# Fitting a minibinder to a DUF3224 domain

How does a small helical protein grip a largely nonpolar sheet that is interrupted by polar groups and edged with aspartates? Burying nonpolar surface is favorable, but stripping water from a polar group has a cost. This is the problem posed by the target, a DUF3224 domain-containing protein from Actinomycetes.

Target sequence: MTSLTATFTVDLTPAEILTGAADCFDLVKAWSGALEGTSRGVMLTAGDPASGSASYVATELFEGSLDGREGTLVLQQLGTMTDGDPTLQYVIAPGSGTGALAGVTGALMIGTIDDDGHHEVTIELT

Starting binder, 68 residues: NKVKFSREQIEEQVKILARENGLKPTKKRVEKIAAYTEMFVKRAGGVVSLQELRGIIEFVIFIGKLML

In silico complex, binder last:
Amino acid sequence: MTSLTATFTVDLTPAEILTGAADCFDLVKAWSGALEGTSRGVMLTAGDPASGSASYVATELFEGSLDGREGTLVLQQLGTMTDGDPTLQYVIAPGSGTGALAGVTGALMIGTIDDDGHHEVTIELT
Amino acid sequence: NKVKFSREQIEEQVKILARENGLKPTKKRVEKIAAYTEMFVKRAGGVVSLQELRGIIEFVIFIGKLML
Repeated sequence: MTSLTATFTVDLTPAEILTGAADCFDLVKAWSGALEGTSRGVMLTAGDPASGSASYVATELFEGSLDGREGTLVLQQLGTMTDGDPTLQYVIAPGSGTGALAGVTGALMIGTIDDDGHHEVTIELT
Repeated sequence: NKVKFSREQIEEQVKILARENGLKPTKKRVEKIAAYTEMFVKRAGGVVSLQELRGIIEFVIFIGKLML
């Protein structure tokens, strides 16, 4: 198991949703550190944020390098808030890697966010 | 009762809730959280109670710790 660190900043923009079952946002992340590049994707939210219980899923295509290995990866999240209590799973989708990233799997853990919006992320490759 | 909160009213609540969640309410952070809060308020119909507004801000802060 290899542990690496990276940071990202992110922007969300409202997007049209086809089903009407969730709110949808386009997401874009800029990555620095062990991941260098950009990821783009969507976030879907569900539940009742006004009541303190809601969730989101996100899927994003990362393009760039991981620890110097060039290619793409798909990253996916499930975040939940139940009565204000947060949980998160954030993974590299198995089988999604291309180029030098073929076969890469692992998980991401988001740590602190600084005052400028940079999220610290630990990446654990498996 | 449900009302349409102004941006200034939303930002005041954002400052309070950011501090309660251990985030420094810098101008940039407050503006970003408020902008996302307005997006969710609009999707909820544009009018909310104060309690509902605070719930939305808490969700934006939760997303913000993960995505903002």

All structures and outcomes here are computed predictions, plausible but untested by experiment. Each mutant is built on, and compared with, the best design so far, called the incumbent.

## Met39Trp/Phe59Asp/Phe62Val

Is this mutant predicted to bind more strongly?

Result: No, it appears to bind far more weakly. In the incumbent, Met39 touches target Pro14, while Phe59 and Phe62 on helix 3 cover a target patch including Pro49, Met81 and Pro86. The mutant cannot be placed reliably. Losing the rings is a plausible cause, though the effects are not separated.

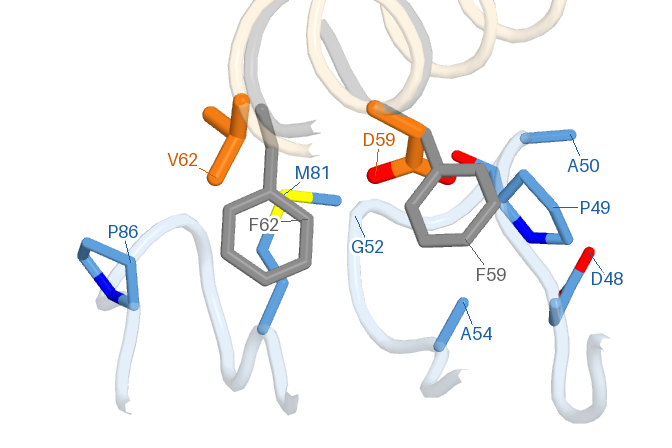
Phe62Val and Phe59Asp laid onto the earlier pose near target Pro49, Met81 and Pro86, with old side chains gray, new ones orange and target residues blue. Dashes in these pictures mark polar contacts in a single prediction; the text follows the consensus of the predictions, so the two can differ.

## Gly55Asn

Would Gly55Asn change predicted binding?

Result: Yes, it strengthens it. Gly55 on helix 3 only grazes the target. Asparagine lies against target Ala50, Ser51 and Gly52 and hydrogen-bonds to the Ala50 backbone, probably adding an anchor. This mutant becomes the incumbent.

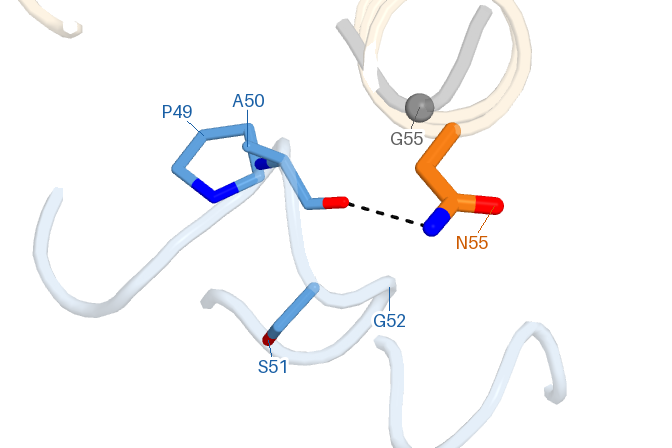
Gly55Asn beside target Pro49 through Gly52.

## Phe40Leu/Asn55Gly/Phe62Asn

Is this combination harmful or helpful to the modelled complex?

Result: Very harmful. Leu40 keeps target Phe25 but loses Pro49, Gly55 gives up the hydrogen bond, and Asn62 retains only target Met81 from the ring's broad footprint. Each loss may contribute.

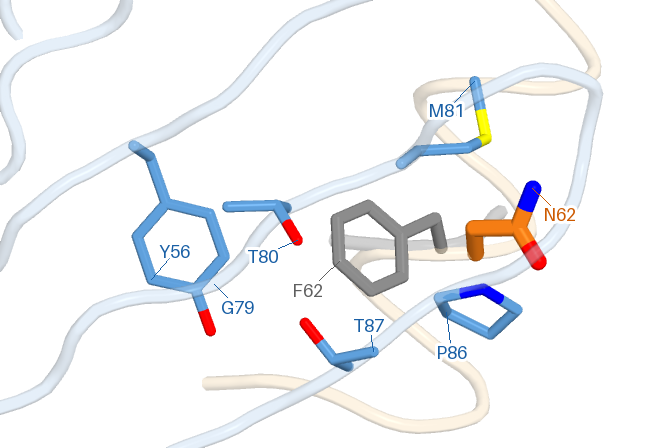
Phe62Asn near target Tyr56, Met81 and Pro86.

## Arg29Asn/Tyr36Phe/Arg43Lys

Is this helix 2 mutant predicted to bind more strongly?

Result: No, it appears comparable. Hydrogen bonds to the backbone of target Asp114 and Leu12 disappear, but Phe36 rests on target Leu12 and Phe25, and Lys43 preserves the salt bridge to target Asp23. The lost bonds seem dispensable or compensated.

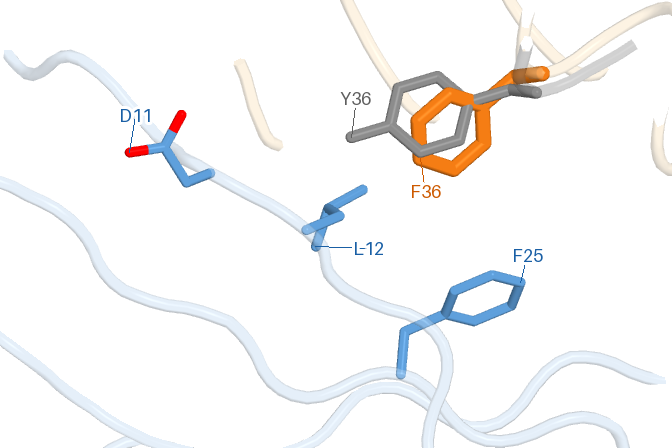
Tyr36Phe near target Leu12 and Phe25.

## Phe59Lys

Would Phe59Lys alter predicted binding?

Result: Yes, it becomes far weaker. Phe59 sits among target Thr45, Pro49, Ala54, Ser55 and Met81, and with lysine no convincing complex forms. This mostly nonpolar patch probably cannot accommodate a charge in place of the ring.

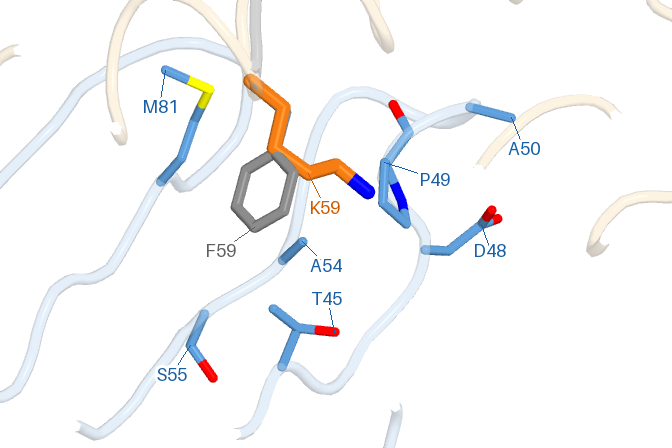
Phe59Lys laid onto the earlier pose near target Thr45, Pro49 and Met81.

## Asn55Leu

Does Asn55Leu help or harm the modelled complex?

Result: It harms it. Leucine still touches target Ala50, Ser51 and Gly52, but its side chain cannot hydrogen-bond. Filling the space is apparently not enough.

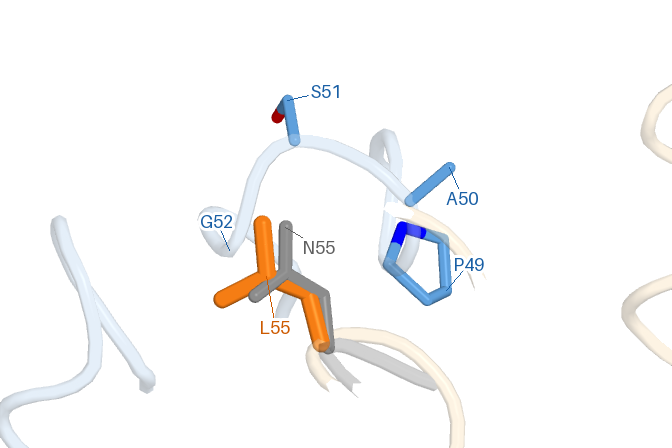
Asn55Leu beside target Ala50, Ser51 and Gly52.

## Asn55Glu

Is Asn55Glu predicted to tighten binding?

Result: No, binding appears weaker. Glutamate also keeps the packing and loses the bond to target Ala50. Unlike an amide, a carboxylate cannot donate a hydrogen bond, which suggests that this position wants a donor.

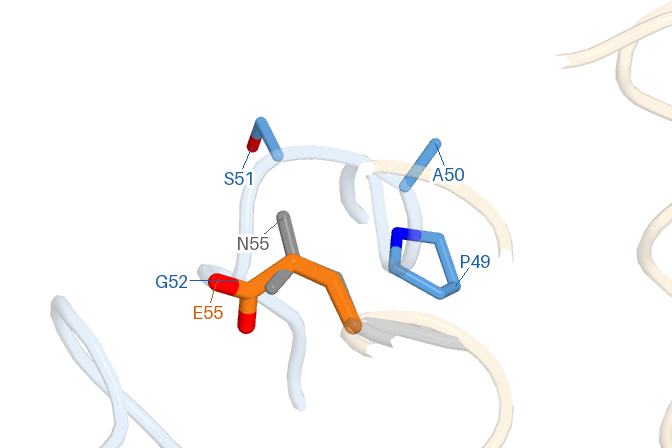
Asn55Glu beside target Ala50, Ser51 and Gly52.

## Glu52Leu/Met67Tyr/Leu68Gln

Would these mutations change predicted binding?

Result: Yes, they weaken it greatly. Leu52 still touches target Ala50. Tyr67 trades methionine's seat among target Leu27, Met43, Tyr56, Ala58 and Gln77 for Leu12, while Gln68 loses its packing and a backbone hydrogen bond to target His119. A dislodged binder tail may be responsible.

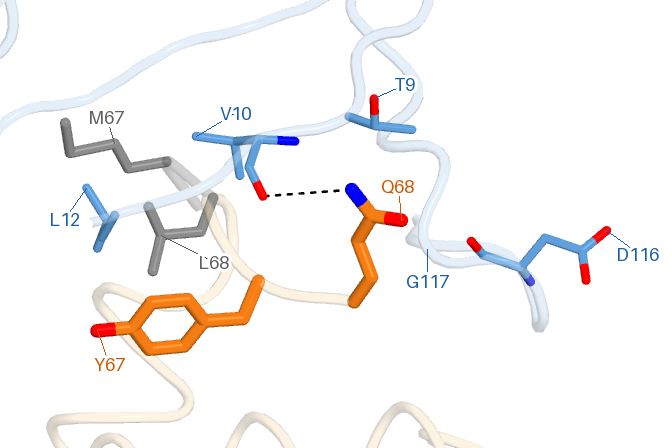
Met67Tyr and Leu68Gln near target Val10 and Leu12, with the old binder laid onto the new pose.

## Leu66Asn

Is Leu66Asn harmful or helpful to the computed complex?

Result: Helpful. Leu66, late in helix 3, leans on target Leu88. Asparagine instead hydrogen-bonds to target Tyr56 and Gln77. Satisfying these polar groups on the sheet seems to outweigh some packing lost by binder Met67 and Leu68. Asn66 joins Asn55 in the incumbent.

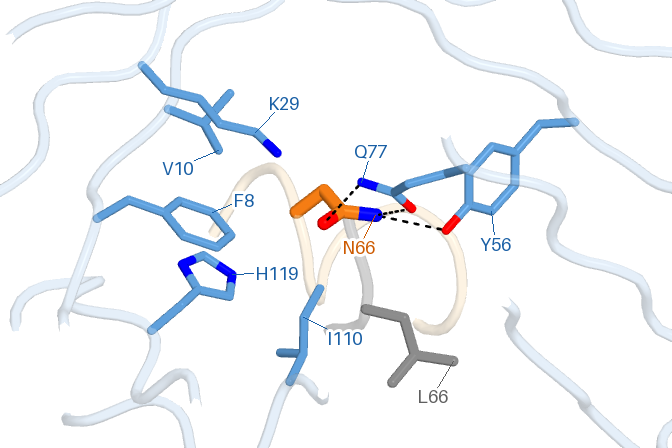
Leu66Asn near target Tyr56 and Gln77, with the old binder laid onto the new pose.

## Arg43Phe/Ile63His/Leu68Val

Is this mutant expected to bind more strongly?

Result: No, far more weakly. Arg43's salt bridge to target Asp23 and Ile63's packing against target Met43 and Tyr56 vanish as the binder docks differently. Phe43 takes the patch that binder Phe62 held, His63 pairs backbones with target Asp26, and Val68 makes no lasting contact. No single mutation can be blamed.

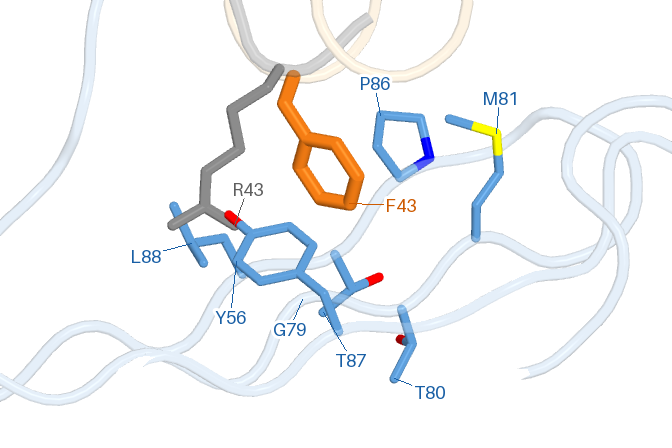
Arg43Phe near target Tyr56, Met81 and Pro86, with the old binder laid onto the new pose.

## Phe62Asn/Ile63Val/Met67Ile

Would this combination shift predicted affinity?

Result: Yes, sharply downward. Asn62 reaches only target Pro86, Val63 keeps isoleucine's partners, and position 67 moves from target Val10 and Leu12 to Tyr56. The missing ring is again a suspect, though not isolated.

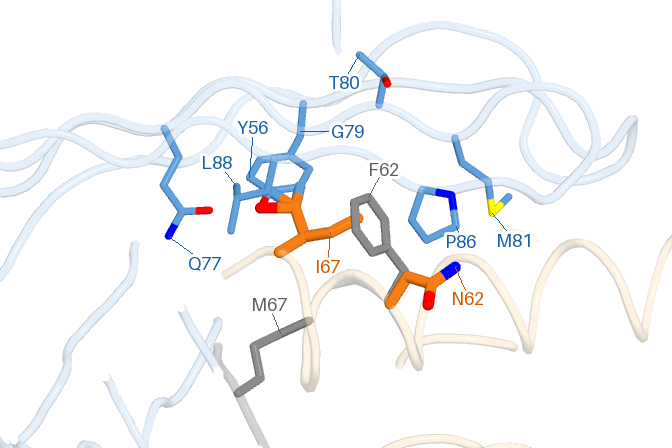
Met67Ile and Phe62Asn near target Tyr56 and Pro86, with the old binder laid onto the new pose.

## Arg29Asn/Glu52Trp/Ile56Phe

Do these mutations help or harm the modelled complex?

Result: They harm it severely. In the incumbent, Glu52 and Ile56 meet the target helix around Ala50, and Arg29 bonds to target Asp114. The mutant finds no dependable placement. Since Arg29Asn was tolerated in another combination, crowding by the new rings is the likelier cause.

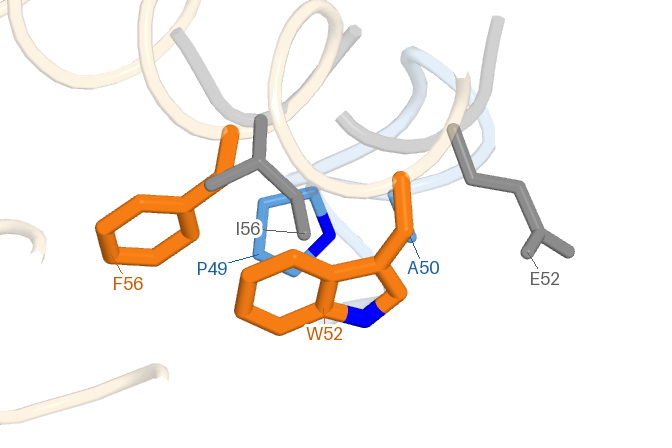
Ile56Phe and Glu52Trp beside target Pro49 and Ala50.

## Met67Trp

Is Met67Trp predicted to bind more strongly?

Result: No, more weakly. Tryptophan keeps target Val10 and Leu12, adds Lys29 and Met43, and makes a backbone hydrogen bond to target His119. These richer contacts do not explain the decline.

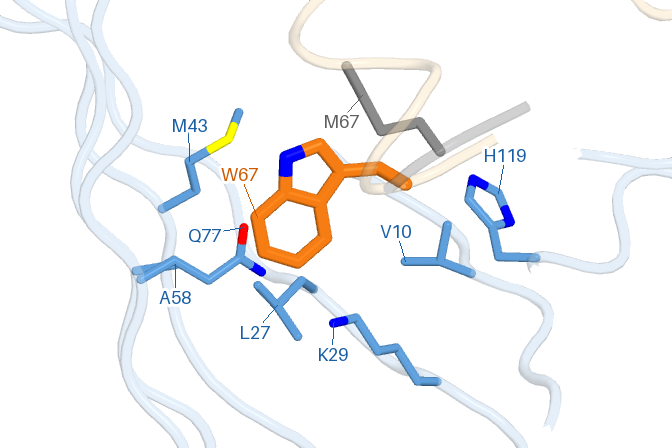
Met67Trp among target Val10, Lys29, Met43 and His119.

## Lys24Arg

Would Lys24Arg make a difference to predicted binding?

Result: No, essentially none. This loop residue already touches target Asp115, and arginine adds a salt bridge, perhaps worth little in competition with water. The incumbent keeps lysine.

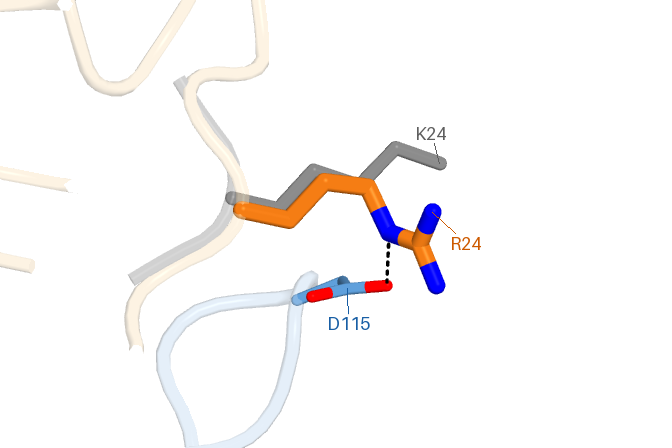
Lys24Arg beside target Asp115.

## Lys24Arg/Lys28Arg/Tyr36Met

Is this combination harmful or helpful to the predicted complex?

Result: Helpful. Arg24 forms its salt bridge to target Asp115, which binder Thr26 now also touches, while Arg28 only skims the target. Met36 drops tyrosine's hydrogen bond but stays against target Leu12 and Phe25. Lys24Arg alone was neutral, so the gain presumably needs at least one of its companions. All three enter the incumbent.

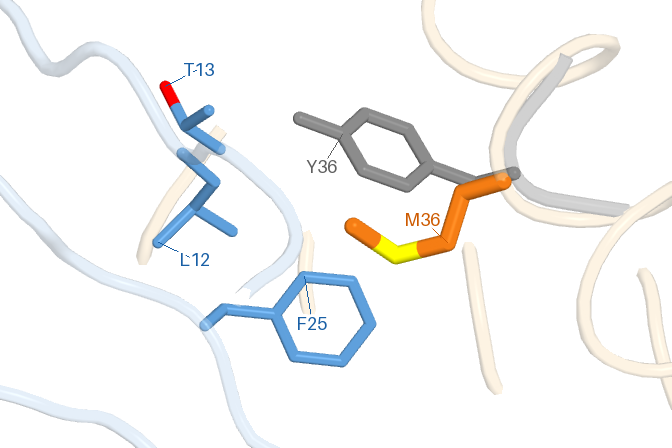
Tyr36Met near target Leu12, Thr13 and Phe25.

## Thr26Ala

Is Thr26Ala expected to strengthen binding?

Result: No, it appears to weaken it. Alanine scarcely reaches target Asp115, and binder Arg24 and Arg29 lose their salt bridges to it. Threonine may hold this loop in position, and a new bridge from binder Lys32 to target Asp11 apparently does not compensate.

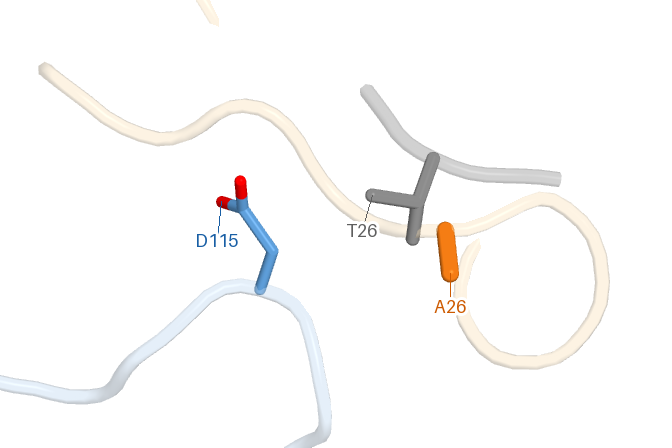
Thr26Ala beside target Asp115.

## Glu52Asp

Would Glu52Asp change computed binding?

Result: No, not appreciably. The shorter acid on helix 3 still rests against target Ala50, so glutamate's extra reach seems unnecessary. Glu52 stays.

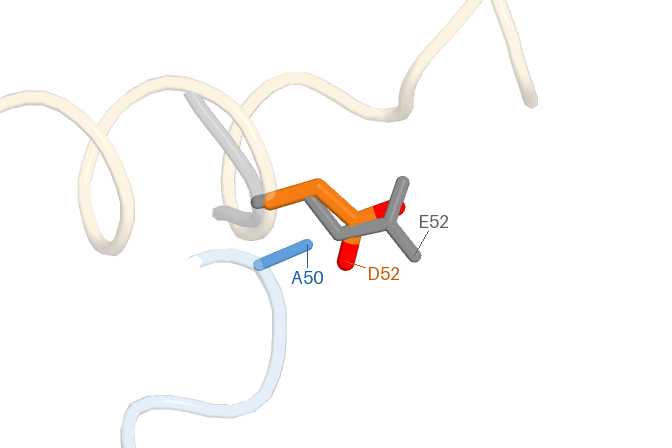
Glu52Asp beside target Ala50.

## Glu52Ser

Does Glu52Ser help or harm the modelled complex?

Result: Neither; it is roughly neutral. Serine keeps the contact with target Ala50 and adds a hydrogen bond to its backbone, with no net benefit. The charge here seems optional, and the incumbent is unchanged.

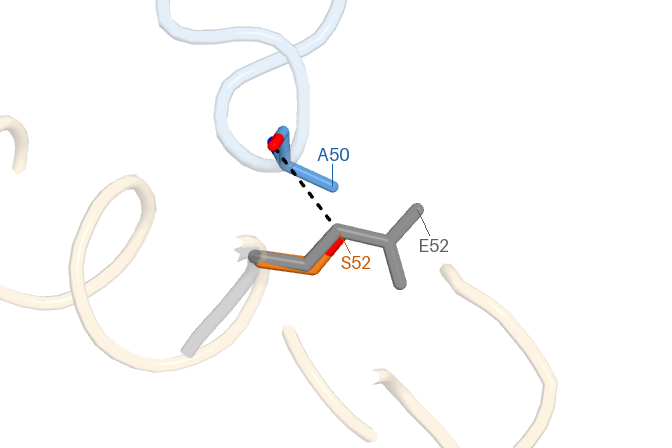
Glu52Ser beside target Ala50.

## Leu23Ile/Arg24Lys/Met67Gln

Is this mutant predicted to bind more strongly?

Result: No, it appears weaker. Ile23 loses a faint contact with target Ile113, Lys24 and Thr26 leave target Asp115, and binder Arg29 loses its salt bridge there. Polar Gln67 keeps target Leu12 but loses Met43 and Tyr56. Either region could account for the decline.

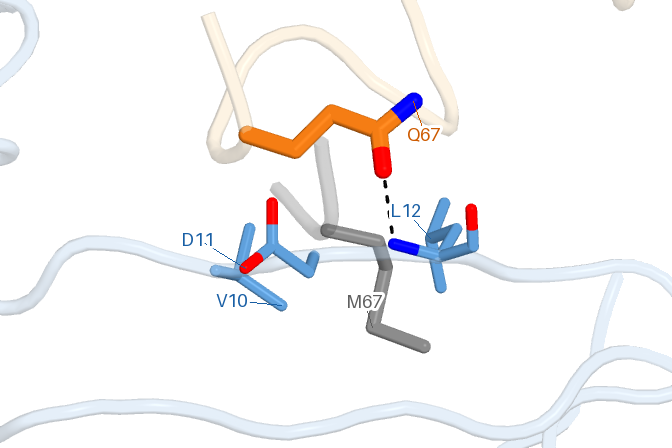
Met67Gln near target Val10, Asp11 and Leu12, with the old binder laid onto the new pose.

## The resulting design

The best design carries Lys24Arg/Lys28Arg/Tyr36Met/Gly55Asn/Leu66Asn and is predicted to bind far better than the start.

Final sequence: NKVKFSREQIEEQVKILARENGLRPTKRRVEKIAAMTEMFVKRAGGVVSLQELRNIIEFVIFIGKNML

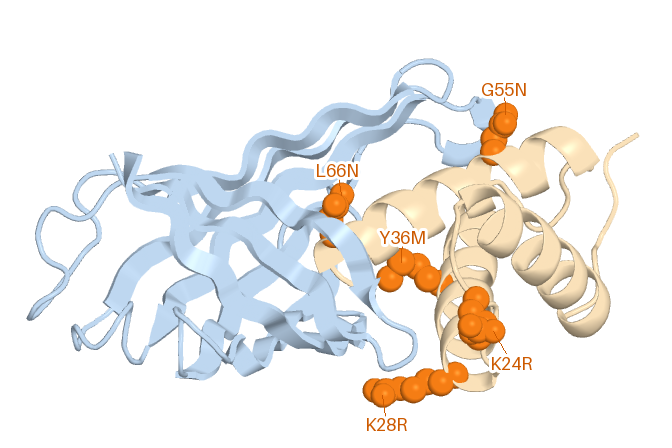
The final complex, with the target pale blue, the binder pale orange and side chains that differ from the start as orange spheres.

## What this target wants

The predictions favor a nonpolar face on binder helix 3, made of Ile56, Phe59, Phe62, Ile63 and Met67, supported by Met36, Met39 and Phe40 on helix 2. Single mutations back phenylalanine at 59 and methionine at 67; the case for the others rests on contacts and combined mutations.

Around that face, they favor polar side chains with specific partners: Asn55 for the target's Ala50 backbone, Asn66 for its Tyr56, a positive charge at 43 for its Asp23, and Arg24, Thr26 and Arg29 around its Asp115. Binder position 52 accepts glutamate, aspartate or serine.

The predictions argue against a charge at 59, tryptophan at 67, alanine at 26 and losing the hydrogen bond at 55. Less certainly, they disfavor shrinking 62 or placing large rings at 52 and 56. An added contact alone does not guarantee stronger predicted binding.